Nanobody design against the mRNA interferase RelE/StbE from Fodinibius

Target sequence: MPRSYNVVFSKRARRDIKKMDPDAQAQIIEAAEALAENPRPQSSKPMRGEYKGFWRERTGNYRIIYEIQDQKLVVFVIRAGHRKDIYT

Starting nanobody, numbered sequentially along the chain: QVQLVESVGGLVQPGDSLRLSCAASGPTFRIKSYAWFRQVPGKEREFVSHIQWNGITEYADSVEGRFTISRDSAKRTVYLQMNTLAPEDTAAYYCAAAVRSAPLFDEPKSYDSWGQGTLVTVSS

The predicted pose of the binder on its target:
Amino acid sequence: MPRSYNVVFSKRARRDIKKMDPDAQAQIIEAAEALAENPRPQSSKPMRGEYKGFWRERTGNYRIIYEIQDQKLVVFVIRAGHRKDIYT
Amino acid sequence: QVQLVESVGGLVQPGDSLRLSCAASGPTFRIKSYAWFRQVPGKEREFVSHIQWNGITEYADSVEGRFTISRDSAKRTVYLQMNTLAPEDTAAYYCAAAVRSAPLFDEPKSYDSWGQGTLVTVSS
Repeated sequence: MPRSYNVVFSKRARRDIKKMDPDAQAQIIEAAEALAENPRPQSSKPMRGEYKGFWRERTGNYRIIYEIQDQKLVVFVIRAGHRKDIYT
Repeated sequence: QVQLVESVGGLVQPGDSLRLSCAASGPTFRIKSYAWFRQVPGKEREFVSHIQWNGITEYADSVEGRFTISRDSAKRTVYLQMNTLAPEDTAAYYCAAAVRSAPLFDEPKSYDSWGQGTLVTVSS
């Protein structure tokens, strides 16, 4: 049977999302919901450098940075936002 | 349709404890998380506590250490144990449920079902 993960947003990630307009928030939340069903989709890539150990999901011009905790079945989202803003 | 019914609240003194329950019915297998919110007349609903199906909990800063959310899967019931109550805790308390796996847990719009609310009054 397919496993479903819980999605948890860090305080920083919630702050990131709440700053965005409603359409962007909805798009990010929908992408995060999809990660609950598949934490390693084709659209996601492992990150390097400062974010080593994290993954980056793309949805349009937006990005979600998250950790996959397979033992706990948790997708831990640490950042979300527009591609221009998320790395600064 | 998921339906939620809160227990009767009450009038208590500062420092007292009170336990609220919220009974869920309908297609409860769809529920991924529950929350408690509270509302003072004239203000927006305020997040109190959240619990996910795997037991992960979150609390508003104002209640952390005093309130505990828990659930009993067999009874389809969520609880809010409220200890060390203060006049500032006076509000209508609402149980909420979300069917999505990625709610912004402190946002009311993330929740798909709501109880009718129950009044808790802490005398001043």

Every effect reported here rests on a computed assessment of a predicted structure, and nothing was measured.

Round 1. The replacement F105L in CDR3 was predicted to impair binding. The phenylalanine had rested against target R14, on a helix, and with leucine the model could not place the nanobody reliably. An aromatic ring offers arginine a broad, flat face that leucine lacks, which may explain the loss. The starting design remained the template, the best design so far and the basis for the next replacement.

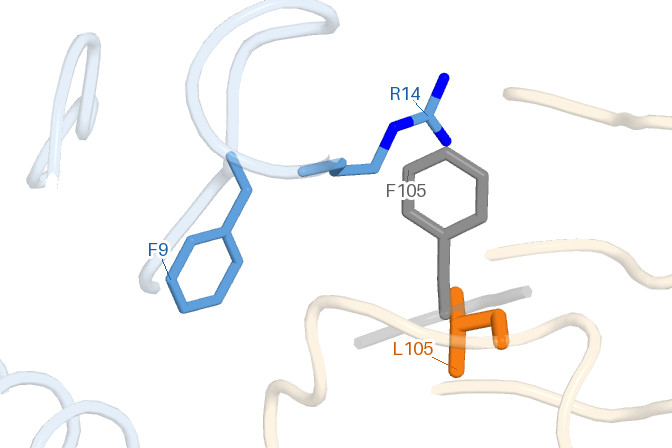
F105L beside target F9 and R14, with the old side chain in gray, the new one in orange and target residues in blue. Dashes in these pictures mark polar contacts in a single prediction; only those that persist from model to model count as bonds in the text.

Round 2. With A102W, also in CDR3, the modelled interface deteriorated. The alanine had been tucked among target V7 and F9 on a strand and A32 and E33 on a helix, with its backbone hydrogen-bonded to E33. No dependable binding arrangement emerged for the variant. The space between strand and helix probably accommodated a methyl group but not an indole ring, and the alanine was kept.

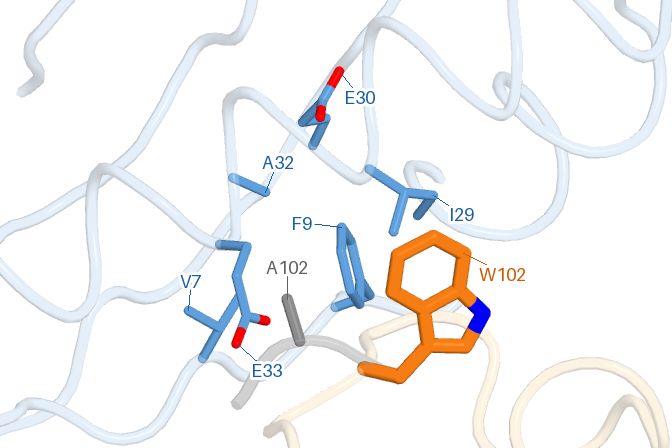
A102W laid onto the template's pose, with target V7, F9, A32 and E33.

Round 3. N54V in CDR2 and S101K in CDR3 together came out behind in the prediction. Binder N54 had touched and hydrogen-bonded to target N6, while the backbone of binder S101 had bonded to the backbone of target V7 and to E33. Valine cannot form a side-chain hydrogen bond, and lysine needs much more room than serine. Either could have contributed, but the variant's placement was too uncertain to tell. Neither was retained.

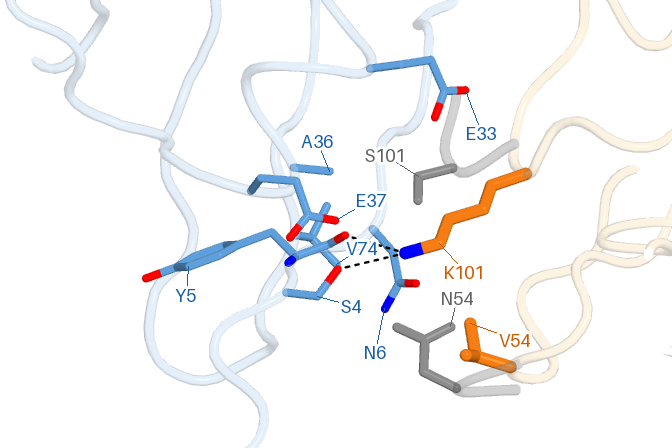
S101K and N54V near target Y5, N6, E33 and A36.

Round 4. The predicted effect of R100N with A102V, both in CDR3, was strongly negative. Binder R100 had only grazed target I29 and E33, whereas A102 had been closely enclosed. Even a branched valine may have been too bulky there, although removing a positive charge near target E33 could also have mattered. The model found no convincing complex, and the template was unchanged.

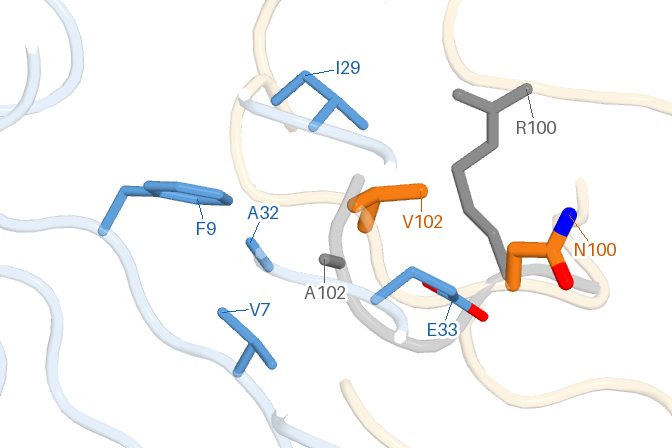
A102V and R100N overlaid on the template's pose, near target V7, F9, I29, A32 and E33.

Round 5. Combining I56Q in CDR2 with L104K in CDR3 was predicted to impair binding severely. The isoleucine had made only glancing contact with target V8 and V74, but the leucine had sat in a hydrophobic patch formed by target F9, I17 and I29. Burying a charge in such a patch is costly, which made lysine the likelier cause, though it was not tested alone. The variant had no well-defined position on the target and was dropped.

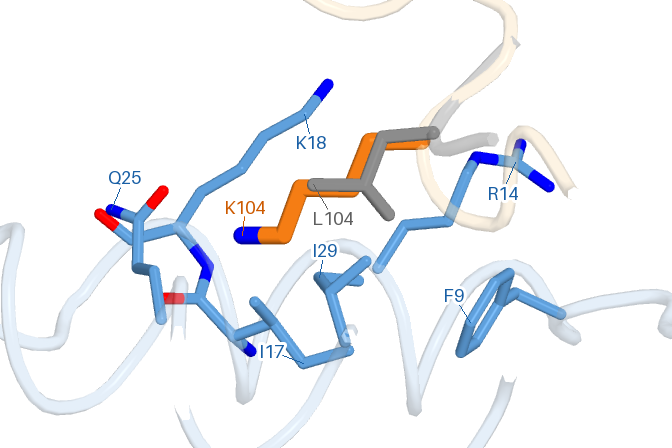
L104K superimposed on the template's pose, with target F9, I17, K18 and I29.

Round 6. With Q52Y and W53S in CDR2, the modelled interface improved greatly. The glutamine had touched target N6 and hydrogen-bonded to the backbone of V7. Tyrosine gave up that bond but lay across both N6 and V8, covering more of the strand. Serine kept a hydrogen bond to target N6 without the tryptophan's packing, and neighboring binder N54 lost its contacts with N6. A ring at 52 and a small polar group at 53 may have fitted the strand more closely, but this round could not divide the credit. The pair was carried forward in a new template.

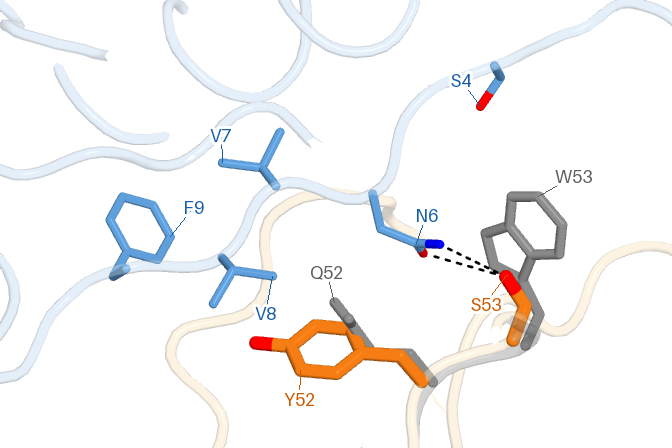
Q52Y and W53S along target N6, V7 and V8.

Round 7. S101K, this time alone, came out far behind in the prediction. The serine's backbone had still been bonded to target V7 and E33, and with lysine the model no longer settled on a binding position. Lysine might have been expected to pair with the acidic E33, but its long side chain may not have fitted where the loop ran so close to the target. The template kept its serine.

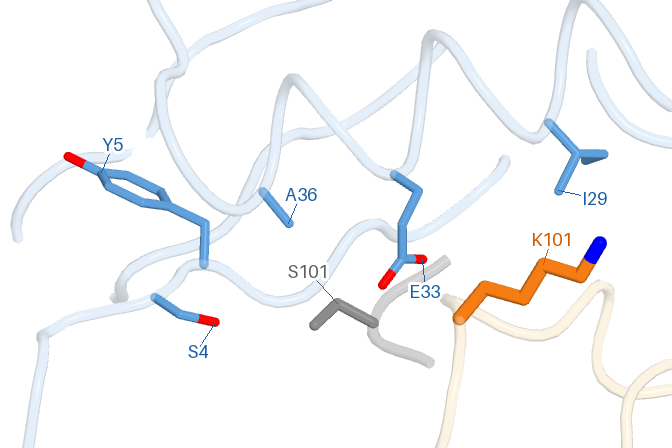
S101K laid onto the template's pose, near target Y5, E33 and A36.

Round 8. P103W and D106Y in CDR3 had a strongly negative predicted effect. The proline had only brushed target V7 and F9, and the aspartate had formed a salt bridge with target K18. Tyrosine removed the charge needed for that bridge, while tryptophan added bulk beside the snugly placed binder A102. With no trustworthy model of the complex, the two effects could not be separated. Both replacements were discarded.

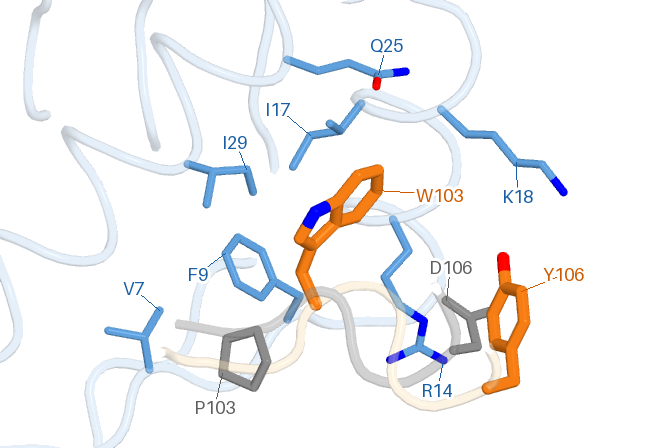
P103W and D106Y with target V7, F9, R14 and K18.

Round 9. F105D was predicted to impair binding substantially. The aspartate maintained the phenylalanine's contact with target R14 and added a salt bridge to it. Elsewhere, binder Y52 gained a hydrogen bond to the backbone of target V7, and binder D61 paired with target K11. These gains did not explain the outcome. Taken with round 1, it suggested that the aromatic ring supplied something that neither an aliphatic group nor a complementary charge could. The phenylalanine stayed.

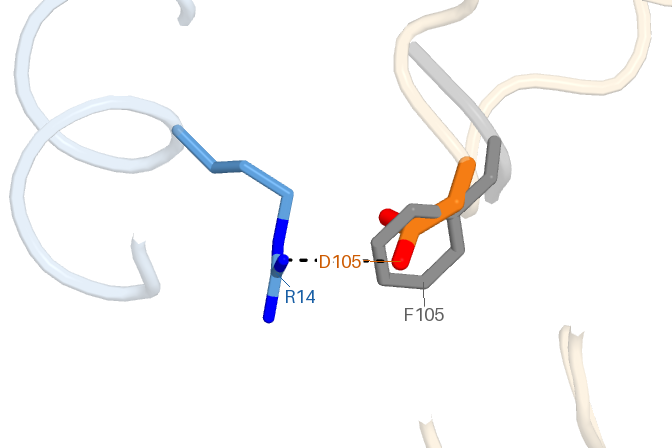
F105D next to target R14.

Round 10. P103V came out ahead in the prediction. The proline's faint contact with target V7 and F9 became a faint contact with F9 alone. Binder S101 also lost its backbone bond to target V7, and binder L104 its contact with target I29, so the contacts did not account for the gain. Releasing the proline's constraint on the backbone may have let CDR3 settle differently. This variant became the template.

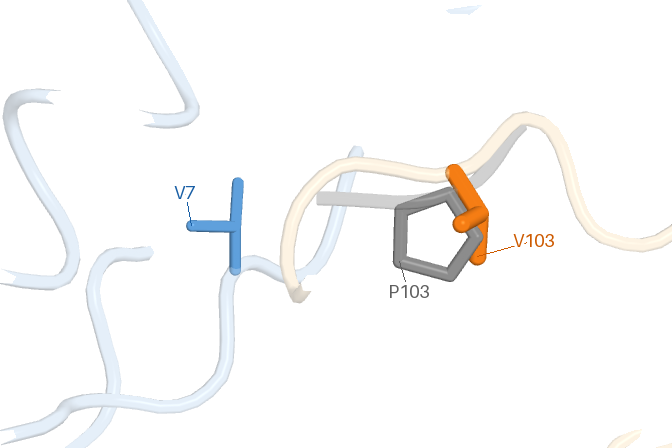
P103V beside target V7.

Round 11. S33N in CDR1, together with S101N and S110H in CDR3, was predicted to improve binding. Binder position 33 had no persistent contact with the target before or after. Asparagine at 101 kept the backbone bond to target E33, added a side-chain bond to it and reached A36. Histidine at 110 rested against target I29, where serine had made no lasting contact, and binder L104 regained I29 as well. A compact amide may have suited the helix surface where the longer lysine had not, although no single replacement could be credited. All three entered the template.

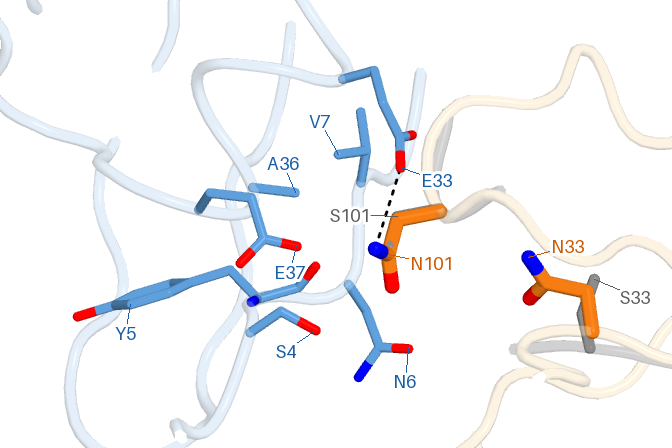
S101N and S33N near target N6, V7, E33 and A36.

Round 12. With Y52F, R100M and A102V, the modelled interface deteriorated sharply. Phenylalanine retained the ring that had covered target N6 and V8 but lacked the hydroxyl, and methionine removed a charge that had been marginally in contact with target I29 and E33. Valine again enlarged the enclosed side chain at 102. The resulting complex was poorly defined. Crowding at 102 would agree with rounds 2 and 4, so the result said little about the tyrosine's hydroxyl. None of the three was kept.

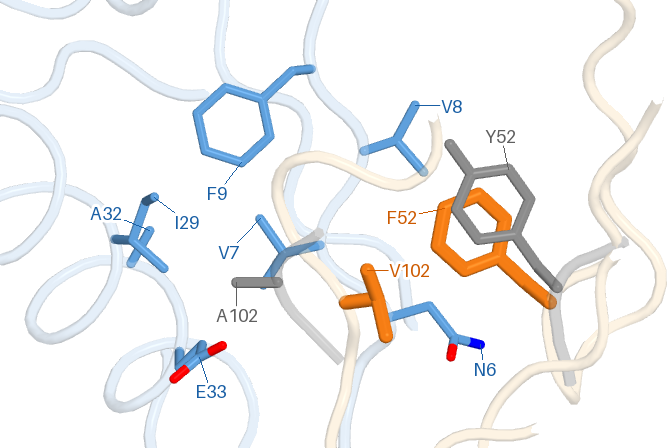
A102V and Y52F with target N6, V7, V8, F9, A32 and E33.

Round 13. Y52E with L104G came out far behind in the prediction. The tyrosine had covered target N6 and V8, and the leucine by now touched target F9, R14, I17, K18 and I29. Glutamate put a charge in place of the ring, and glycine removed the side chain that had filled the hydrophobic patch. Either loss could have explained why the model failed to locate the nanobody with any certainty. The template stood.

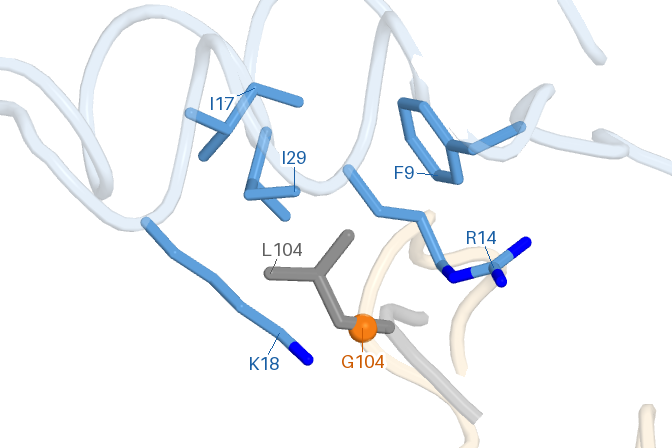
L104G overlaid on the template's pose, among target F9, R14, I17, K18 and I29.

Round 14. For N54P in CDR2 with K109R in CDR3, the predicted effect was strongly negative. The asparagine had been back in contact with target N6, while the lysine had only skimmed target Q25. Arginine preserved the charge, whereas proline could have distorted the loop that held binder residues 52 and 53 against the strand. That made proline the more plausible cause, but there was no reliable structure or single replacement to check it against. Both were set aside.

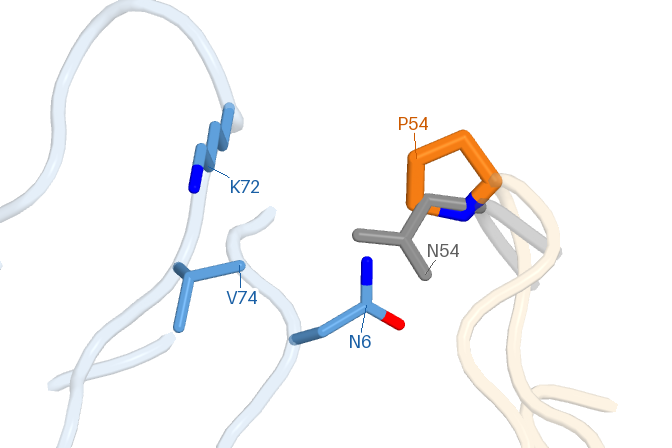
N54P superimposed on the template's pose, near target N6, K72 and V74.

Round 15. Y52Q, which restored the starting residue, was predicted to impair binding greatly. Without the ring over target N6 and V8, the model gave no secure placement. Because this replacement was made alone, it showed that the prediction favored tyrosine over glutamine in this template, probably for its broader cover of the strand. It left open how much W53S had contributed in round 6. The tyrosine was retained.

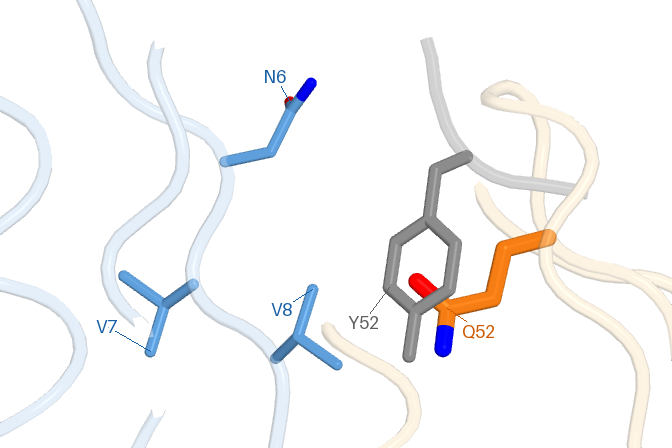
Y52Q beside target N6, V7 and V8.

Round 16. The modelled interface deteriorated markedly with S53N and A102F. The serine had bonded to target N6 through both backbone and side chain, and the alanine had still occupied the space among target V7, F9, A32 and E33. Asparagine might have disturbed the bonding to N6, and phenylalanine probably overfilled that space, as tryptophan seemed to in round 2. No credible complex was obtained, and the template was left as it was.

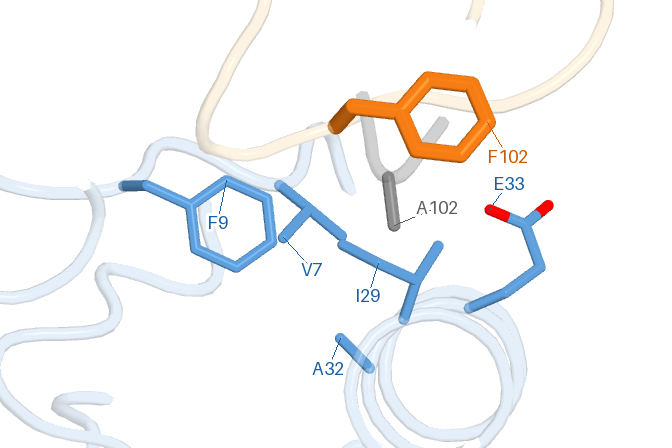
A102F laid onto the template's pose, with target V7, F9, A32 and E33.

The best design overall was the template from round 11, carrying S33N, Q52Y, W53S, S101N, P103V and S110H. It came out far ahead of the starting nanobody in the prediction, and its interface was modelled with confidence.

Final nanobody sequence: QVQLVESVGGLVQPGDSLRLSCAASGPTFRIKNYAWFRQVPGKEREFVSHIYSNGITEYADSVEGRFTISRDSAKRTVYLQMNTLAPEDTAAYYCAAAVRNAVLFDEPKHYDSWGQGTLVTVSS

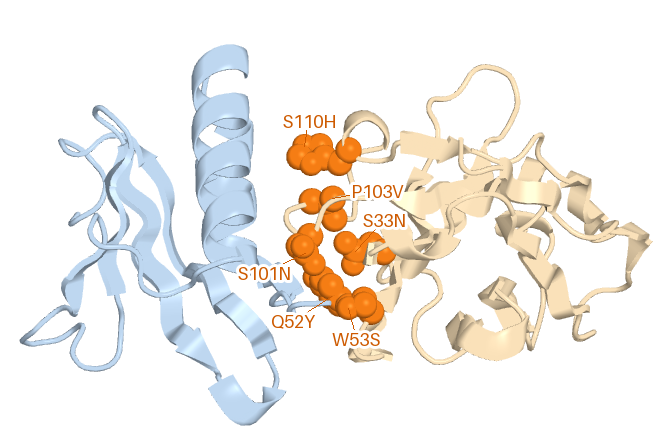
The final complex, with the target in pale blue, the binder in pale orange and the side chains that differ from the start as orange spheres.

The predictions favored a binder that covered the target's N6 to F9 strand with CDR2 and fitted CDR3 between that strand and the neighboring helices. In CDR2, they favored tyrosine at 52 over target N6 and V8, with serine at 53 hydrogen-bonding to N6 and asparagine at 54 alongside. In CDR3, the preferred design had a very small side chain at 102 among target V7, F9, A32 and E33, a hydrophobic leucine at 104 against F9, I17 and I29, and an aromatic ring at 105 against R14. Binder D106 and E107 supplied negative charges for target K18, though neither was tested alone. Valine was preferred to proline at 103, and the gain in round 11 came with asparagine at 101 bonding to target E33 and histidine at 110 touching I29.

The clearest things to avoid, each predicted to be unfavorable on its own, were glutamine at 52, lysine at 101, tryptophan at 102, and leucine or aspartate at 105. Combined replacements also argued, less directly, against any enlargement at 102, lysine or glycine at 104, and proline at 54. Where it could be judged, the predictions appeared to favor a close fit of shape over an added complementary charge.